Designing a minibinder against a HicB family antitoxin

The target is a bacterial HicB family antitoxin from a type II toxin-antitoxin system.

Its sequence, possibly a single domain: MMEYKGYVAAIEFDDSVDRLHGRVVNSGPYPIATFEATDVDGIRLEFQRSIDEYLASCKEDGVEPRKPFSGTLNLRLGPDLHQRAALSASARGMSLNSWIKLAVEEAMPGTGAAAAAPACHDVRPRSPSHKRRRPSRGR

The starting minibinder, 94 residues long: MMRFEKFRLRRRENGAAAGRTRVRLEDGSIVPTIIPATPHKGKIYYRFFLFNPRDRSSFEAIREVPGDGEFTEEDVLEALESAVREFLREKRRR

The target's site combines an acidic helical face (Glu46, Glu53, Glu60, Asp61), a largely nonpolar loop (Pro29 to Ile32), and strands bearing mixed charges (Asp14, Arg19, Arg23, Glu36). All structures and binding outcomes here are a model's predictions, not measurements. Each candidate carries mutations in the binder and is compared with its parent, the best design so far.

What happens with Arg12 to Glu and His40 to Asn? Predicted binding is greatly reduced. In the parent, Arg12 forms salt bridges with target Glu46 and Glu53, while His40 only grazes target Arg19. The model cannot place this candidate reliably. Repulsion between acids is a plausible cause, though the two mutations are not separated.

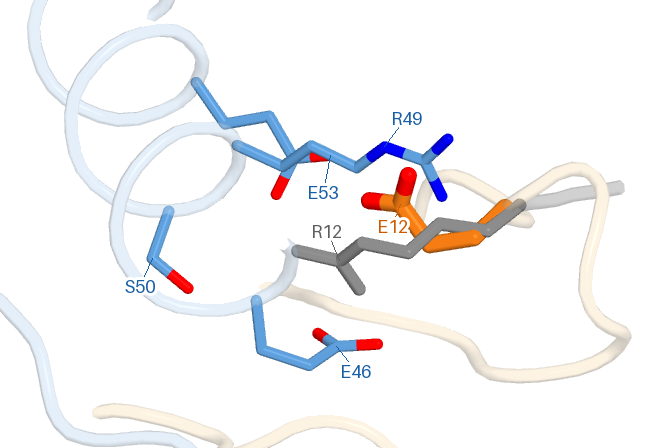
Arg12 to Glu, overlaid on the parent's pose, with the old side chain gray, the new one orange, and target Glu46, Arg49, Ser50 and Glu53 blue. Throughout, dashed lines are the polar contacts of just the one model drawn; the text counts only contacts that most of the models share.

How do Arg8 to Tyr and Ala18 to His fare? The candidate ranks lower, and its pose is uncertain. Arg8 pairs with target Glu60 and Asp61, whereas Ala18 has no consistent partner. Neutral tyrosine cannot replace those salt bridges, which may explain the drop, but the histidine could contribute.

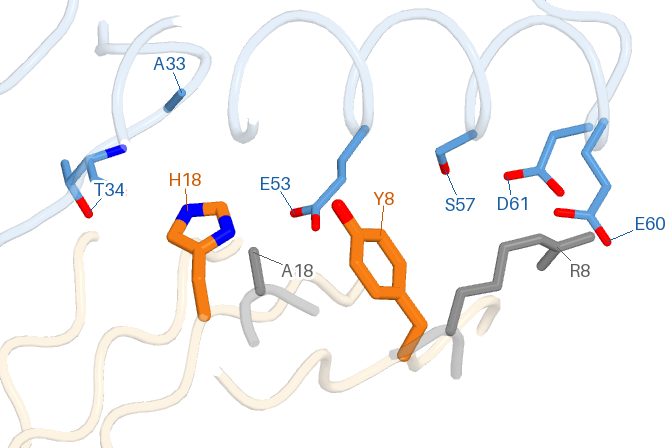
Arg8 to Tyr and Ala18 to His, with target Ala33, Thr34, Glu53, Ser57, Glu60 and Asp61.

What about Glu13 to Asp with Phe49 to Val? Predicted binding is essentially unchanged, so the parent stays. The shorter aspartate loses a salt bridge to target Arg49, and valine gives up the ring's contacts with target Arg23, Pro31 and Thr34. The contacts do not explain why this costs so little.

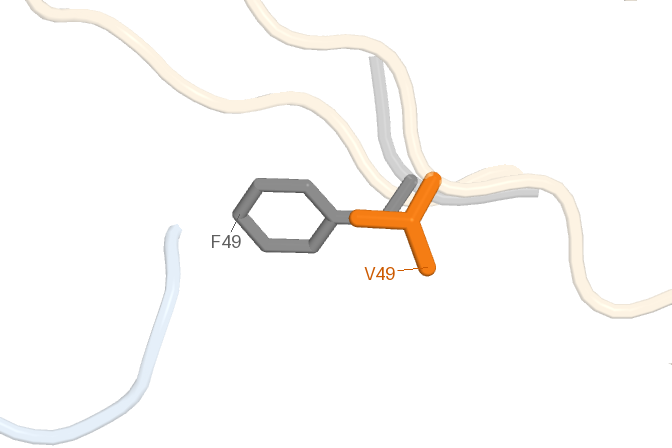
Phe49 to Val, with the parent overlaid on the new pose and no target residue near enough to draw.

And if Phe49 to Val comes with Tyr45 to Trp? This candidate is less likely to bind, by the model, and has no dependable pose. Tyr45 rests against target Val17 in the parent. Since Val49 is tolerated in the previous pairing, suspicion falls on the bulky tryptophan or on the combination.

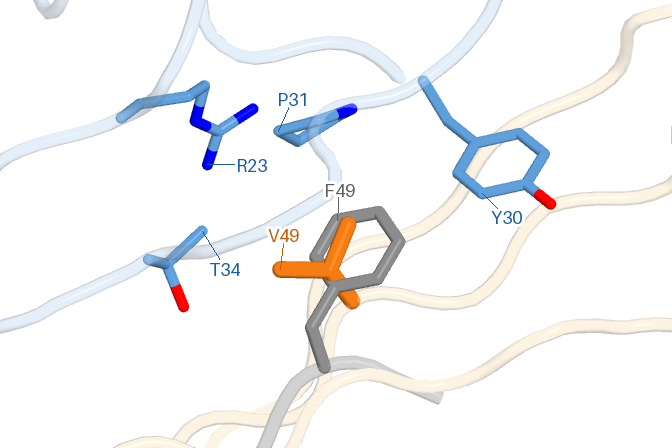
Phe49 to Val, with target Arg23, Tyr30, Pro31 and Thr34.

What does Pro36 to Phe do alone? Predicted affinity falls. The proline, in the binder's fourth strand, only brushes target Thr34. A large ring may be hard to accommodate in this parent, but the new pose is too uncertain to tell.

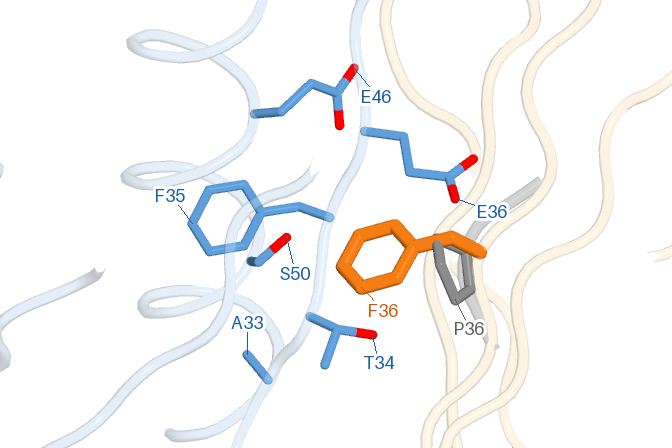
Pro36 to Phe, overlaid on the parent's pose, with target Ala33 through Glu36, Glu46 and Ser50.

How does Ile34 to Asn compare? Predicted binding is improved, and this candidate becomes the parent. Isoleucine, also in the fourth strand, lies against target Pro31, Ile32 and Ala33. Asparagine keeps the Ala33 contact and hydrogen-bonds to the backbone of target Thr34, while the pose shifts and binder Arg8 meets target Ser57. A small amide probably suits the exposed backbone here.

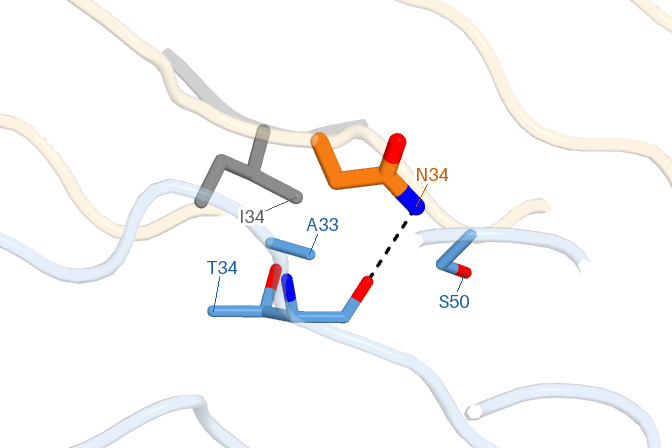
Ile34 to Asn, with the parent overlaid on the new pose, beside target Ala33, Thr34 and Ser50.

What follows from Pro36 to Tyr? It is predicted to diminish binding. Tyrosine turns the proline's faint contacts into packing against target Phe35 and Glu36, with a hydrogen bond to the latter's backbone. However, the binder shifts: Arg8 leaves target Ser57, Arg12 leaves target Arg49, and Arg20 loses its hydrogen bond to the backbone of target Ile32. Those losses seem to outweigh the local gain.

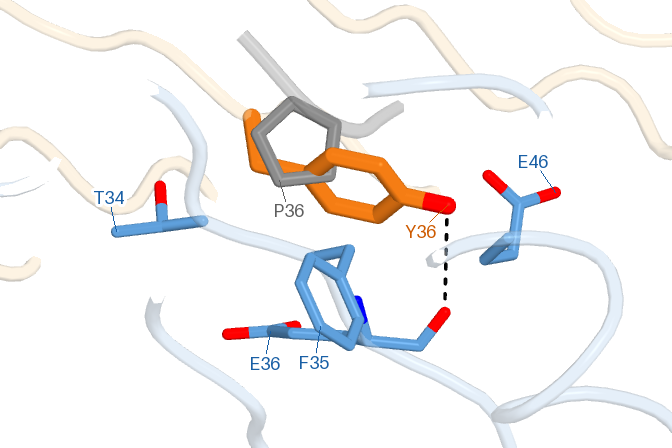
Pro36 to Tyr, with target Thr34, Phe35, Glu36 and Glu46.

Where do Arg10 to His and Pro53 to Glu lead? The candidate ranks higher, and both mutations are carried forward. His10 lies against target Glu53, as the arginine does. The binder's own Glu53, in a loop, lightly touches target Tyr30, where proline has no stable contact. These small differences do not explain the gain or show which mutation matters.

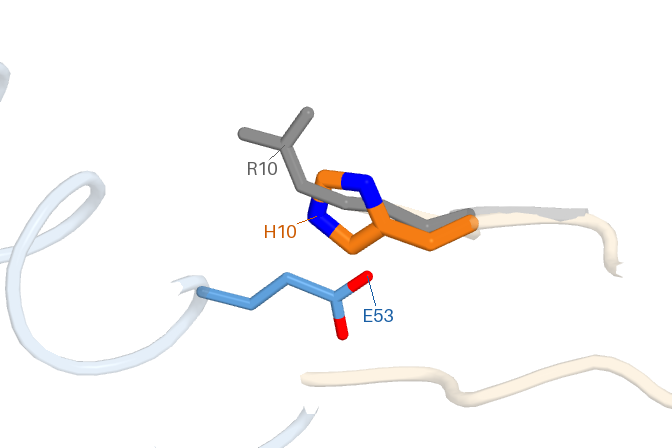
Arg10 to His, with target Glu53.

What comes of Arg12 to Lys with Phe51 to Ile? Predicted affinity falls sharply. Lysine keeps the salt bridge to target Glu46 but not to Glu53, and isoleucine touches target Tyr30 but loses Pro29. Binder Lys6 and Arg8 also lose contacts with target Asp61. A looser hold on the acidic helix is a likely cause, though either mutation could contribute.

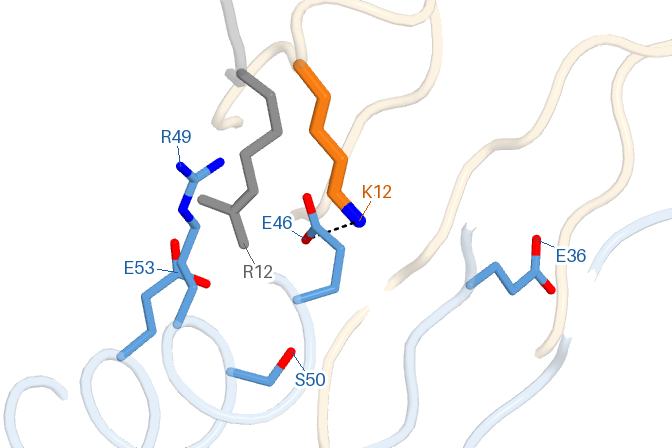
Arg12 to Lys, with target Glu36, Glu46, Arg49, Ser50 and Glu53.

Does Tyr45 to Arg make a difference? Predicted binding stays about level, and the mutation is not kept. Tyrosine contacts target Val17 and Arg19. Arginine retains Val17 and pairs with target Asp14, but binder Arg47 loses its salt bridge to target Glu36, so gain and loss may cancel.

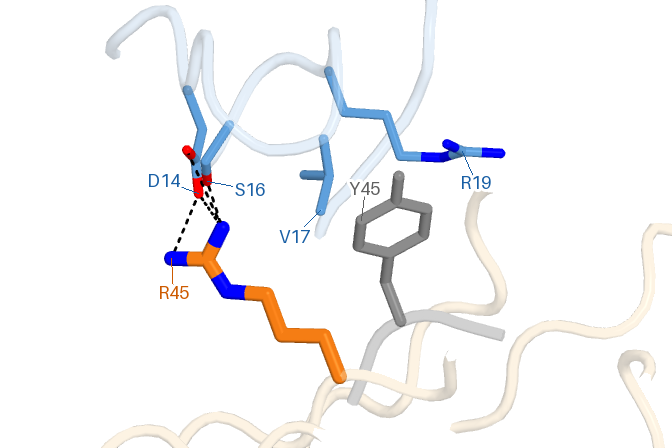
Tyr45 to Arg, with target Asp14, Ser16, Val17 and Arg19.

How about Arg47 to His with Glu53 to Leu? The candidate ranks about the same, leaving the parent in place. Histidine stays against target His21 but trades salt bridges with target Asp14 and Glu36 for a hydrogen bond to Glu36. Leucine sits more fully against target Tyr30, and binder Tyr45 gains contact with target Glu36, perhaps compensating.

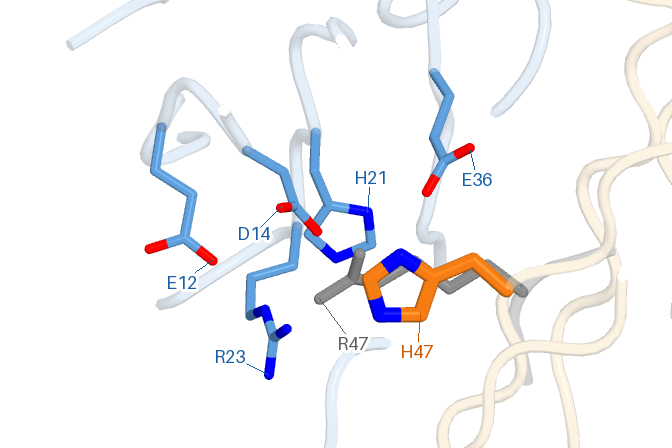
Arg47 to His, with target Glu12, Asp14, His21, Arg23 and Glu36.

What do Arg20 to Val and Asn34 to Phe do together? Predicted binding is reduced. In this parent, Arg20 and Asn34 hydrogen-bond to the target backbone at Ile32 and Pro31, respectively, which neither new side chain can do. Valine also loses target Tyr54, phenylalanine keeps target Ala33, and the pose shifts. This stretch appears to prefer polar partners, although neither mutation is isolated.

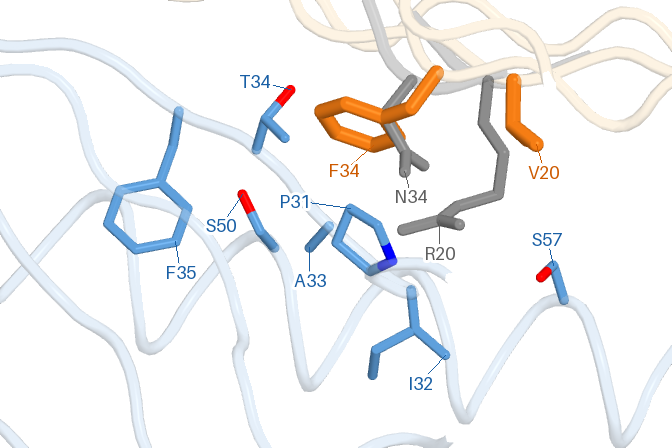
Arg20 to Val and Asn34 to Phe, with target Pro31 through Phe35, Ser50 and Ser57.

What if Ala18 to Lys accompanies Pro36 to Tyr? By the model, the candidate is much less likely to bind. Lysine replaces alanine's glancing helix contacts with a hydrogen bond to target Ser50. Tyrosine keeps the proline's contacts with target Phe35 and Glu36 and bonds to the backbone of Thr34. Yet the pose moves, parting binder Arg8, Arg20 and Pro32 from target Ser57, Tyr54 and Tyr30, respectively. Again, local gains may come at the expense of overall fit.

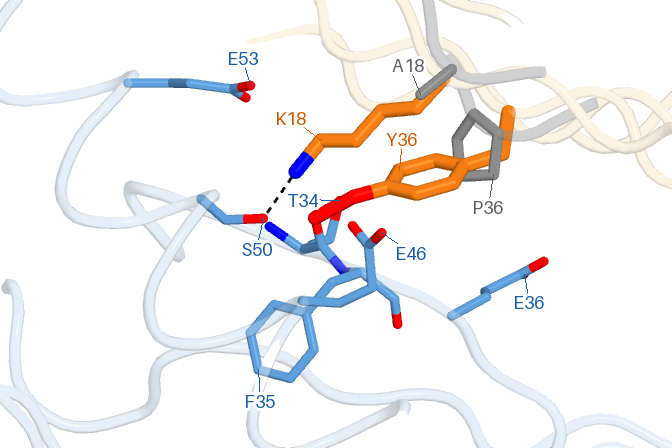
Ala18 to Lys and Pro36 to Tyr, with the parent overlaid on the new pose, beside target Thr34 through Glu36, Glu46, Ser50 and Glu53.

How does Arg12 to Lys fare by itself? It ranks far lower. Lysine still touches target Glu46, but the salt bridges to Glu46 and Glu53 are gone. Positive charge alone is apparently insufficient: arginine's broad guanidinium group can span two acids in a way that lysine's single amine probably cannot.

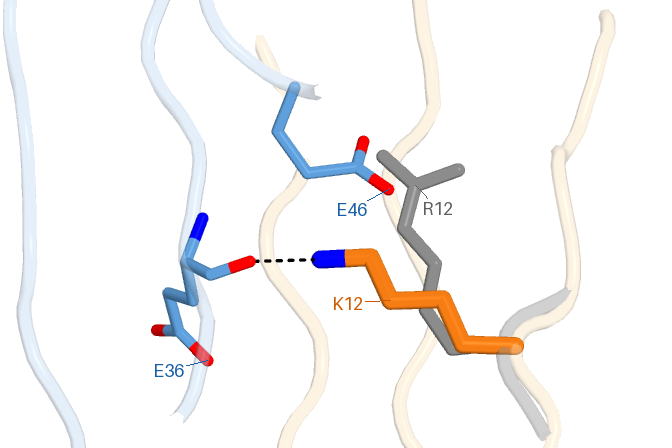
Arg12 to Lys, with the parent overlaid on the new pose, beside target Glu36 and Glu46.

What is the effect of Pro36 to Phe with Thr38 to Ala? The pair is predicted to boost binding and passes into the parent. Phe36 keeps target Glu36 and exchanges Phe35 for Arg19, while alanine largely gives up threonine's hold on that arginine. Binder Tyr45 and Glu60 gain hydrogen bonds to target Glu36 and His21, respectively. Alanine may make room for the ring, but the parent has also changed since phenylalanine alone ranked lower.

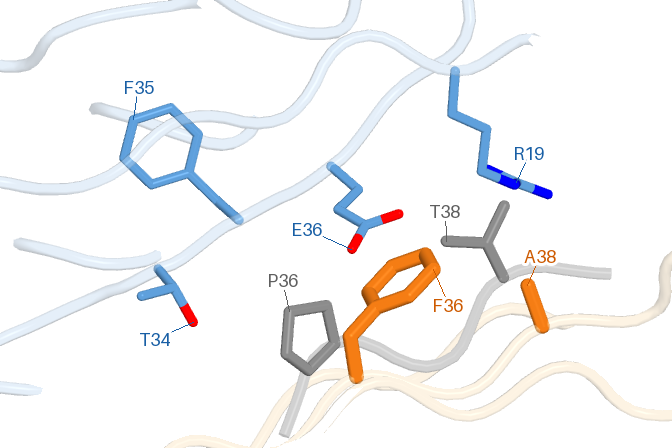
Pro36 to Phe and Thr38 to Ala, with target Arg19, Thr34, Phe35 and Glu36.

Do Pro32 to Leu and Arg47 to Lys alter the picture? Predicted affinity is about unchanged, and neither is kept. Leucine meets target Tyr30 just as proline does. Lysine retains target His21 and the Glu36 salt bridge but loses Asp14. New contacts, including a salt bridge from binder Glu53 to target Arg66, may offset the losses.

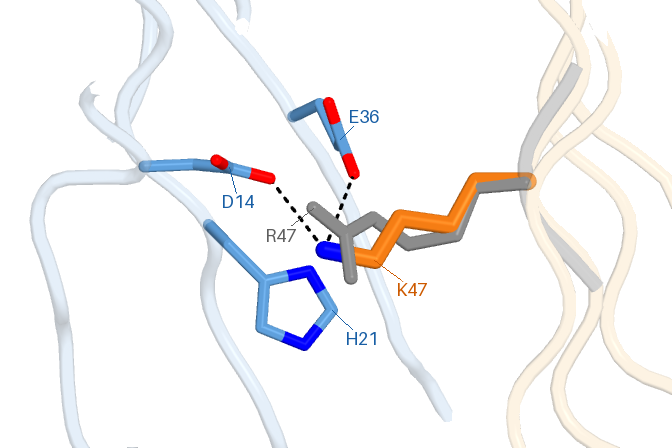
Arg47 to Lys, with target Asp14, His21 and Glu36.

The best design overall ranks far higher than the start and carries Arg10 to His, Ile34 to Asn, Pro36 to Phe, Thr38 to Ala and Pro53 to Glu. Its interface is predicted with confidence.

Its sequence: MMRFEKFRLHRRENGAAAGRTRVRLEDGSIVPTNIFAAPHKGKIYYRFFLFNERDRSSFEAIREVPGDGEFTEEDVLEALESAVREFLREKRRR

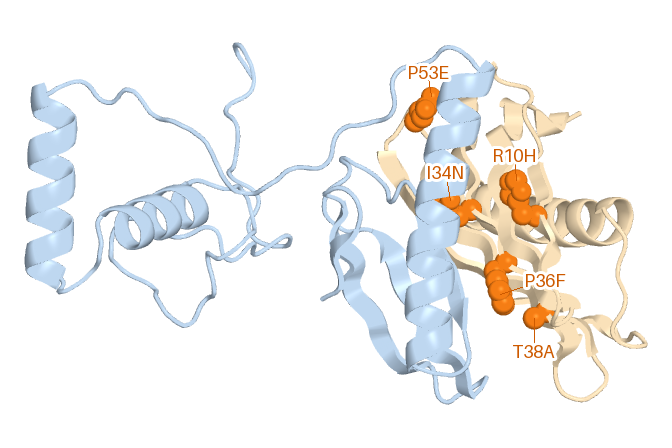
The final complex, with the target pale blue, the binder pale orange, and side chains that differ from the start as orange spheres.

What does this target want from a binder? Along its acidic helix, the predictions favor arginines: above all binder Arg12, spanning target Glu46 and Glu53, and probably Arg8, facing target Glu60 and Asp61. Beside the target backbone at Pro31 and Ile32, they favor hydrogen-bond donors such as Asn34 and Arg20. Binder aromatics supply packing, with Phe51 against target Pro29 and Tyr30, and Tyr45 and Phe36 against target Arg19 and Glu36, though Phe36 is favored only in the design that also has Ala38. Binder positions 32, 47 and 49 appear more tolerant.

The predictions argue against replacing binder Arg12, even with lysine, against tyrosine at 36, and against making both 20 and 34 nonpolar. They favor added bulk only where the rest of the interface stays seated.